# Redesigning a nanobody against a Bacteroidales DUF3244 protein

The starting design is a nanobody whose three CDR loops sit against a surface made mostly of β-strands on the target, a DUF3244 domain-containing protein from Bacteroidales. Every structure and effect described here is computed, and none has been confirmed by experiment.

Target sequence: MMCFQIYAESKPSSNKNEGQQQLIRIFTSNSNRPRCPGRHLTCMYAGDHVTIDLPESISFAEIDIKDNETSVVTGVITYSDPTMYFESLSGSYDIFVITHSLDGTEQQYTATLNF

Starting nanobody: QVQLVESGGGSVQAGGSLRLSCAASGNTSSVIYMGWFRQAPGKEREGVAALVVAIGITYYADSVKGRFTVSLDNAKNTVYLQMNSLKPEDTALYYCAARRFSYNANQLNPENYQYWGQGTQVTVSA

Folding the sequences together gives this model.
């Protein structure tokens, strides 16, 4: 069985640098049956921030935005404060998100963002 | 780079208390976790306590829960370890460490931490 990354088309809202992207769950399963992505997180973004629609079950999430293999921005968000701000970016980057559930479960997500 | 300087170690009788401090400097804005680790002679370094810098969520080794408290003073970029009800088994060299984003989950695993202080000795006599 295969799991794959899914991208959503960027949707402008009020600024030419704004976009929206679906974050695809990355499975590092210890089981013998890999799972396809069941739940997506939506990342709304602009040149100087990202906002992620975390479910209430998430205690916090770590964010890493990479230019190829190099981290350019890292930070933490919560359900109640779901936006991370940074110095403006332009171009294509990969975003990695680790969610930490209240029950201690972690999930990883990724997408490509075009700022 | 991140520099970490521990202080506050010393000798104390069992049942006593000590407070360790770890001053962080340099490029600290990318640090997600700060933690305390310890190593007794002839033993492996082990995790004691850690916190998520931005939001203050904490993690503790079972052996110290209820006795030790990790905390952060953001204004001073300083992490503290309050150690109460100390036991001879707590005798060790205590290290402060800092961690950026890591694709590994364990917050008390020393292999996941990139920056380390030189350590401060804690000795607990019976």
């Amino acid at each position: 069985m295969m799991c794959f990354q899914i991208y959503a088309e960027s949707k402008p809202s009020s600024n030419k640098n704004e976009g929206q992207q679906q974050l695809i769950r990355i499975f590092t399963s210890n089981s013998n049956r890999p799972r396809c992505p069941g739940r997506h997180l939506t990342c709304m973004y602009a040149g100087d921030h990202v906002t992620i629609d975390l479910p209430e079950s998430i205690s916090f999430a770590e964010i890493d935005i990479k230019d190829n293999e190099t981290s350019v921005v890292t930070g933490v968000i919560t359900y109640s404060d779901p936006t991370m701000y940074f110095e403006s970016l332009s171009g294509s980057y990969d975003i990695f998100v680790i969610t930490h559930s209240l029950d201690g479960t972690e999930q990883q997500y990724t997408a490509t963002l075009n700022f | 780079q991140v520099q970490l300087v521990e202080s506050g170690g010393g000798s104390v009788q069992a049942g006593g208390s000590l407070r360790l401090s770890c001053a962080a400097s340099g490029n600290t804005s990318s640090v997600i976790y700060m933690g305390w680790f310890r190593q007794a002679p002839g033993k492996e370094r082990e995790g004691v306590a850690a916190l998520v810098v931005a939001i203050g969520i904490t993690y503790y080794a079972d052996s110290v829960k209820g006795r030790f408290t990790v905390s952060l003073d953001n204004a001073k970029n300083t992490v503290y370890l309050q150690m109460n009800s100390l036991k001879p088994e707590d005798t060790a060299l205590y290290y402060c460490a800092a961690r950026r984003f890591s694709y590994n989950a364990n917050q008390l695993n020393p292999e996941n931490y990139q920056y380390w202080g030189q350590g401060t000795q804690v000795t607990v006599s019976a």

Residues are numbered sequentially along each chain, not by an antibody scheme. The binder's CDR1 meets target E62, T74 and V76, and CDR2 gathers around target F60. CDR3 lies across target F96, I98 and the neighboring strand and reaches E106 and Q108. Each round makes one or more swaps in the baseline, the best design so far, and is compared with it.

1. Binder I57, in CDR2, rests against target F60. Does I57G improve affinity? No, predicted affinity drops sharply. The model finds no reliable placement for the binder. Glycine removes the hydrocarbon that covers the aromatic ring and also loosens the backbone, and either effect could explain the loss. I57 stays.

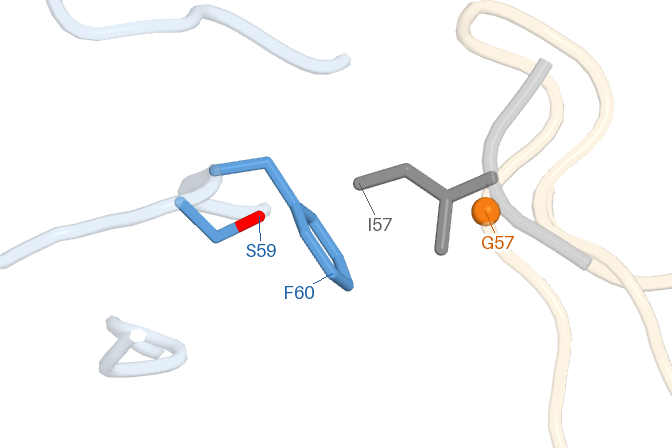
The I57G site beside target S59 and F60, with the old side chain gray, the new one orange and target residues blue, as in all the close-ups. The close-ups each come from a single predicted structure, whose polar contacts are dashed; the discussion ignores those that don't recur across predictions.

2. Binder S30, in CDR1, makes a backbone hydrogen bond to target T74. Does S30D push affinity up or down? Neither direction, by the prediction. The aspartate only grazes T74, and the hydrogen bond is gone. That bond probably contributes little, and the short acidic side chain finds no new partner. The baseline keeps S30.

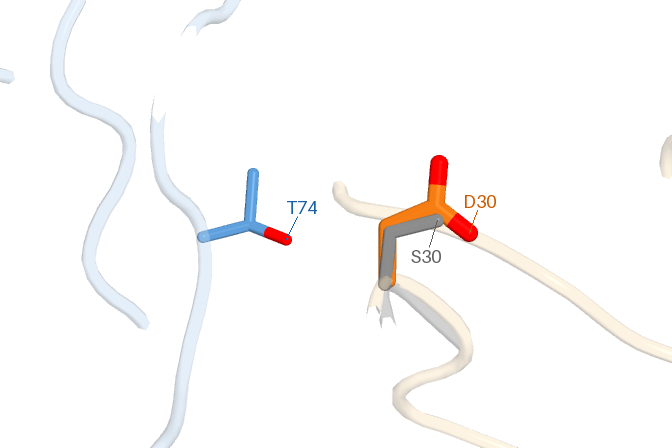
S30D with target T74.

3. Binder S102, in CDR3, only brushes target E62 and I98. Is the binder weaker or stronger with S102F? Weaker, the model predicts. Phenylalanine makes the same faint contacts, so they do not explain the decline. A large hydrophobic ring may be awkward in a loop that gives it nothing to bury itself against. The swap is dropped.

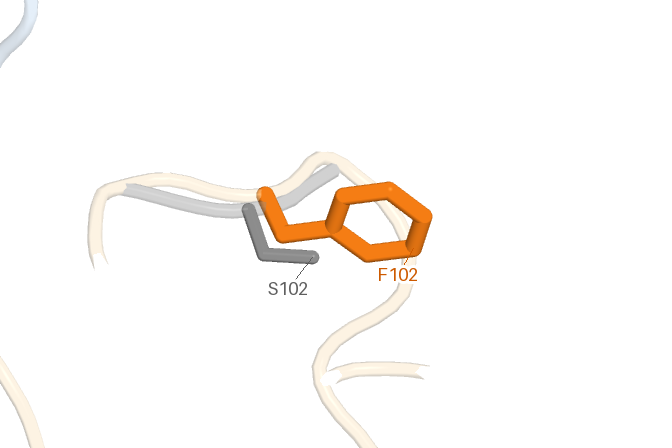
S102F, with no target residue near enough to be drawn.

4. Binder Y59, in CDR2, lightly touches target F60, while binder A105, in CDR3, sits against target E106. Is the variant with Y59L and A105H better, worse or tied? Worse, as computed. It has no dependable bound structure. Histidine might crowd E106, or leucine might support CDR2 less well than tyrosine, but the pair cannot tell us which. Neither swap is kept.

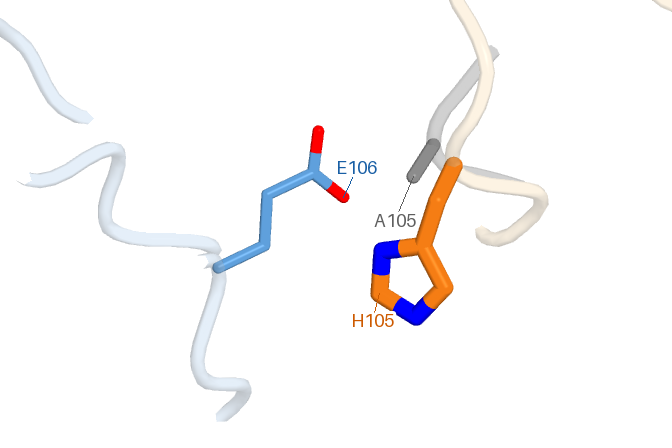
A105H with target E106.

5. Binder Y103, in CDR3, hydrogen-bonds to target D64 and K66, leans on F96 and makes a backbone hydrogen bond to Q108. Does Y103P improve affinity? Yes, predicted affinity improves. Only the backbone bond to Q108 survives, and binder S30 also loses its bond to target T74. The contacts therefore cannot account for the gain. Proline restricts the backbone and may hold CDR3 in a shape that suits the target. Y103P enters the baseline.

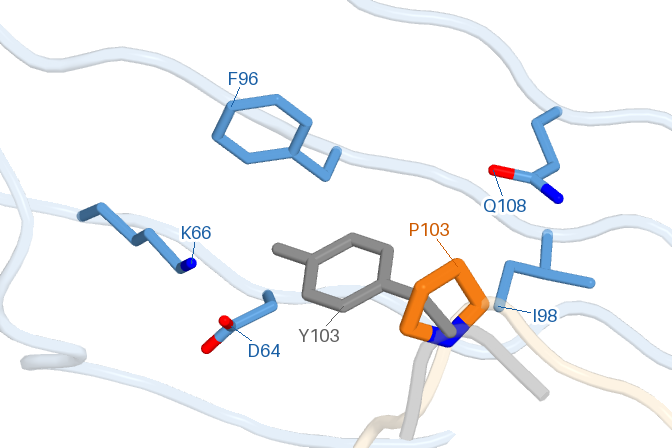
Y103P with target D64, K66, F96, I98 and Q108.

6. Binder I32, in CDR1, now nestles against target E62 and T74. Which way does I32T move affinity? Far down, in the prediction. No convincing complex emerges. Threonine keeps the branched shape but is smaller and more polar, which suggests that this spot needs nonpolar bulk against the carbon portions of those target side chains. I32 is retained.

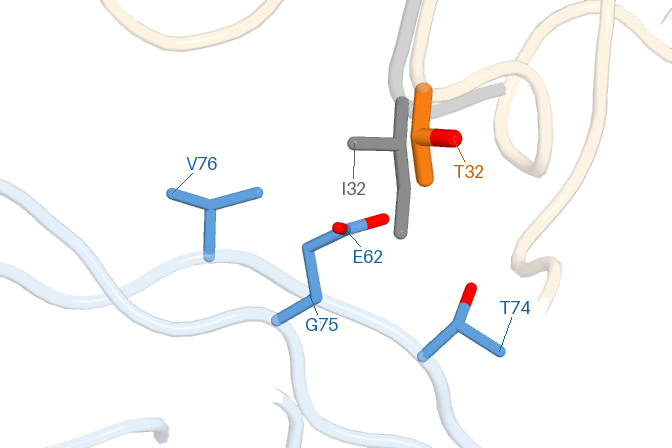
I32T with target E62, T74, G75 and V76.

7. Binder F101, in CDR3, lies across target E62, I63, D64, F96 and I98. Weaker or stronger with F101P? The modelled binding is weaker. Proline touches D64 and T74 but leaves the hydrophobic F96 and I98 behind. Elsewhere, binder S30 regains its backbone bond to T74, and binder I32 meets target G75. These additions apparently cannot replace a flat ring spanning neighboring strands, and F101 stays.

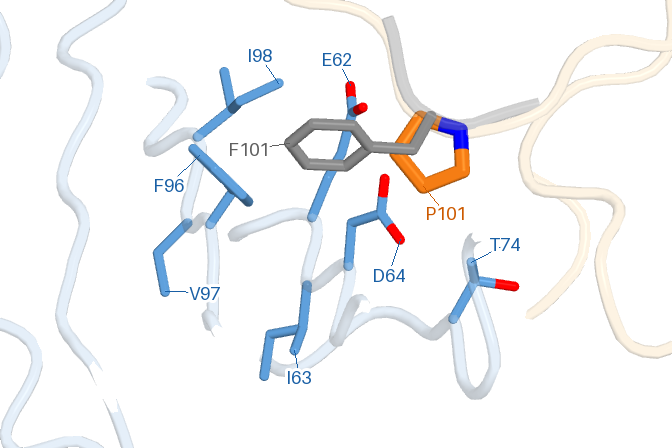
F101P with target E62, I63, D64, T74, F96, V97 and I98.

8. F101W replaces the same phenylalanine, on its patch around target F96 and I98, with a larger aromatic. Better, worse or a tie? Much worse, the model says. It cannot settle on a bound arrangement. Taken with the proline result, this suggests a closely fitted site that phenylalanine fills and tryptophan overfills. The baseline is unchanged.

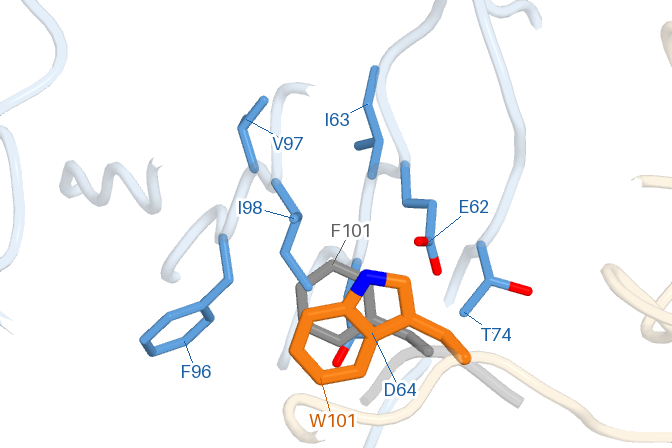
F101W with target E62, I63, D64, T74, F96, V97 and I98.

9. Binder S102 still makes only glancing contact with target E62 and I98. Does S102H raise affinity? No, predicted affinity is steady. Histidine skims the same residues. Being more polar than phenylalanine, it may be more comfortable at a position so loosely engaged, although the two were tried on different baselines. Serine remains.

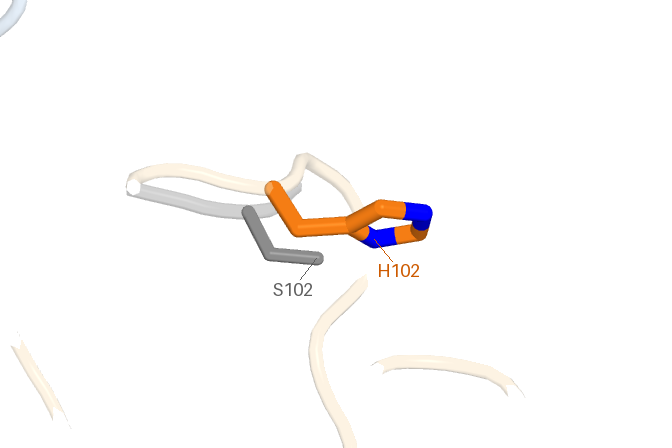
S102H, with no target residue within drawing distance.

10. Y59F removes the hydroxyl from the binder tyrosine at the edge of target F60, and F101W again enlarges the ring lying on target F96 and I98. Do they send affinity up or down together? Steeply down, as modelled. The binder again lacks a trustworthy position. F101W does this alone, so it is a sufficient explanation. Y59F brings no rescue, but its own effect is unknown. Both are discarded.

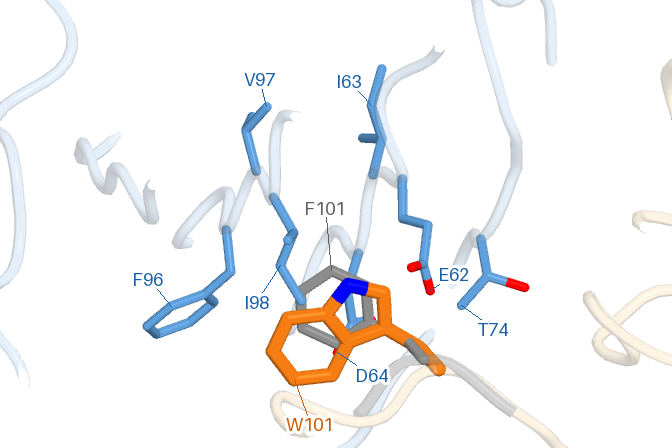
F101W in the Y59F variant, with target E62, I63, D64, T74, F96, V97 and I98.

11. I32P replaces the binder side chain touching target E62 and T74, and F101Y adds a hydroxyl to the ring over target F96 and I98. Is this binder weaker or stronger? It is predicted to be far weaker. Its placement is too uncertain to read contacts from. Proline could distort CDR1 and give up isoleucine's packing, or the hydroxyl could be unwelcome in a snug site. The blame cannot be divided, and neither swap carries forward.

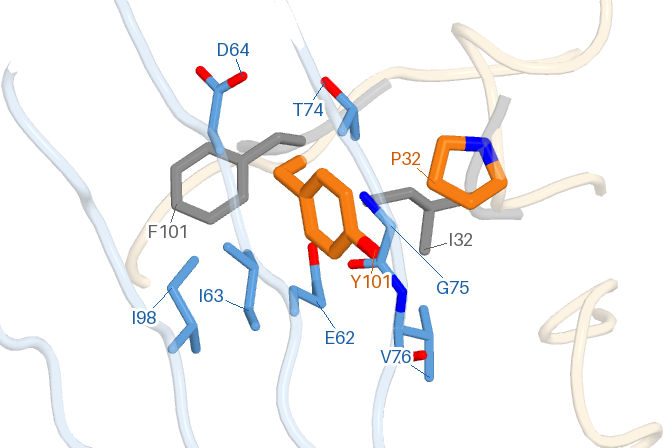
F101Y and I32P laid onto the baseline's pose, with target E62, I63, D64, T74, G75, V76 and I98.

12. In the current baseline, binder S30 makes only slight contact with target T74. How would you tag S30K: better, worse or tie? Better, by the computation. Lysine lies along target S71, V72 and T74. None of these is charged, so the likely benefit is the reach of its long carbon chain, which serine and aspartate both lack. S30K joins Y103P in the baseline.

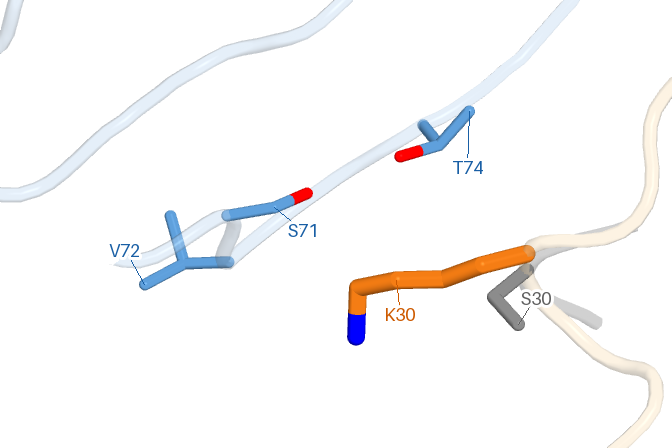
S30K with target S71, V72 and T74.

13. Binder S102 sits at the fringe of target E62 and I98, and binder Y113, late in CDR3, has no consistent contact with the target. Do S102V and Y113W together improve affinity? Yes, it is expected to rise. Valine only grazes I98, and tryptophan has no lasting target contact either, so the interface offers no clear explanation. Either residue might steady CDR3 from within, but neither is tested alone. Both enter the baseline.

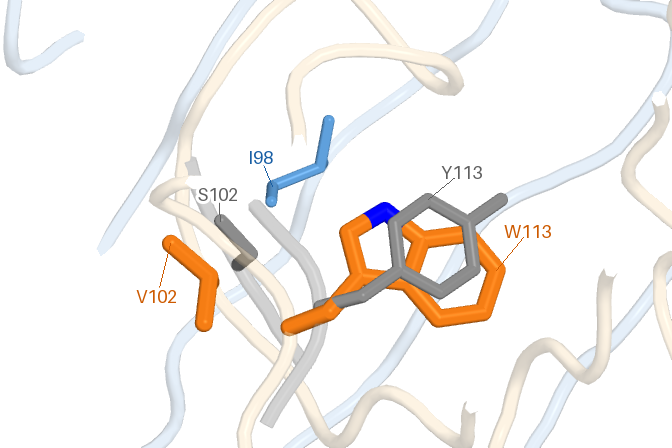
S102V and Y113W, with target I98.

14. Binder Y33, in CDR1, both presses against target E62 and hydrogen-bonds to it. Up or down with Y33P? Predicted affinity goes a long way down. The model gives no credible docking. Proline has neither a hydroxyl to offer the carboxylate nor a broad ring to lay against it, and it may also bend the backbone unfavorably. Y33 is kept.

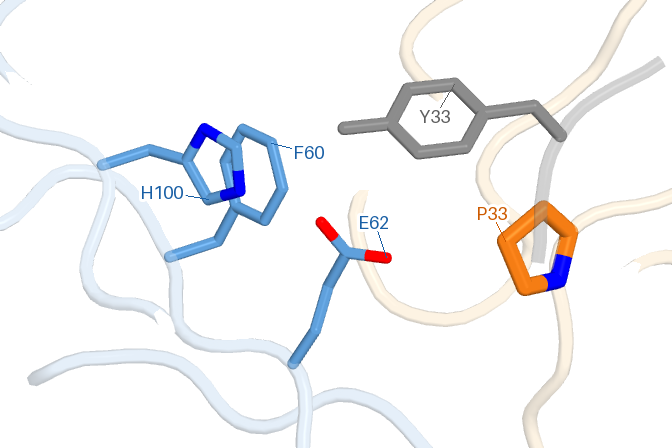
Y33P with target F60, E62 and H100.

15. Binder N104, in CDR3, is in marginal contact with target E106 and Q108. Weaker or stronger with N104K? Neither, the model suggests. Lysine stays just as peripheral and forms no salt bridge with E106, although binder P103 picks up a backbone hydrogen bond to Q108. An opposite charge nearby probably offers little unless the geometry brings the two together. N104 stays.

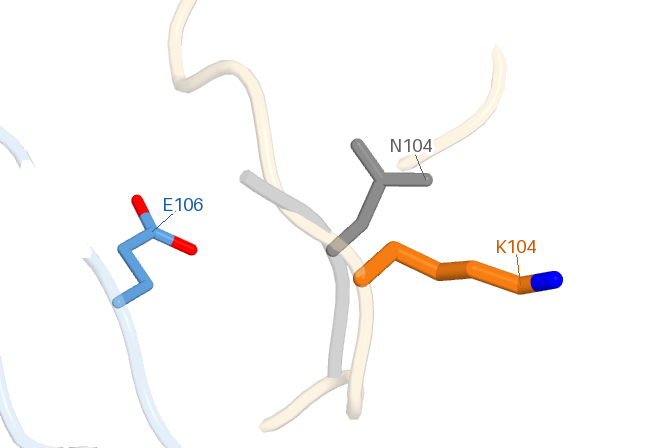
N104K with target E106.

The best design is the baseline from round 13, carrying S30K, S102V, Y103P and Y113W. It is predicted to bind far better than the start, and its interface is modelled with confidence.

Final nanobody: QVQLVESGGGSVQAGGSLRLSCAASGNTSKVIYMGWFRQAPGKEREGVAALVVAIGITYYADSVKGRFTVSLDNAKNTVYLQMNSLKPEDTALYYCAARRFVPNANQLNPENWQYWGQGTQVTVSA

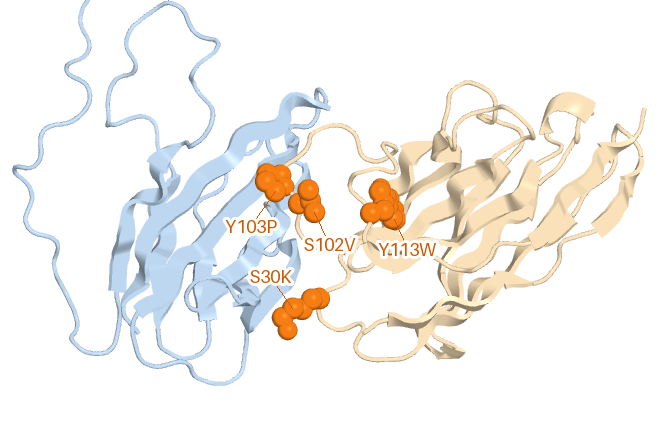
The whole final complex, with the target pale blue, the binder pale orange and side chains that differ from the start shown as orange spheres.

The predictions favor a binder that covers this target's strands with closely fitted side chains. Target F60, V76 and T78 take a nonpolar cluster from binder V52, A54, I55 and I57, of which only I57 is tested. Target E62 is best served by nonpolar bulk at binder position 32 and a hydrogen-bonding tyrosine at 33. The patch around target F96 and I98 prefers phenylalanine at binder 101. At the edges, the predictions favor a long lysine at 30, reaching target S71, V72 and T74, and proline at 103, beside target Q108. Valine at 102 and tryptophan at 113 are supported only as a pair.

The same predictions argue against glycine at binder 57, threonine at 32, proline at 33, proline or tryptophan at 101, and phenylalanine at 102. They also give no reward for aspartate at 30 or lysine at 104, charges that end up without a partner.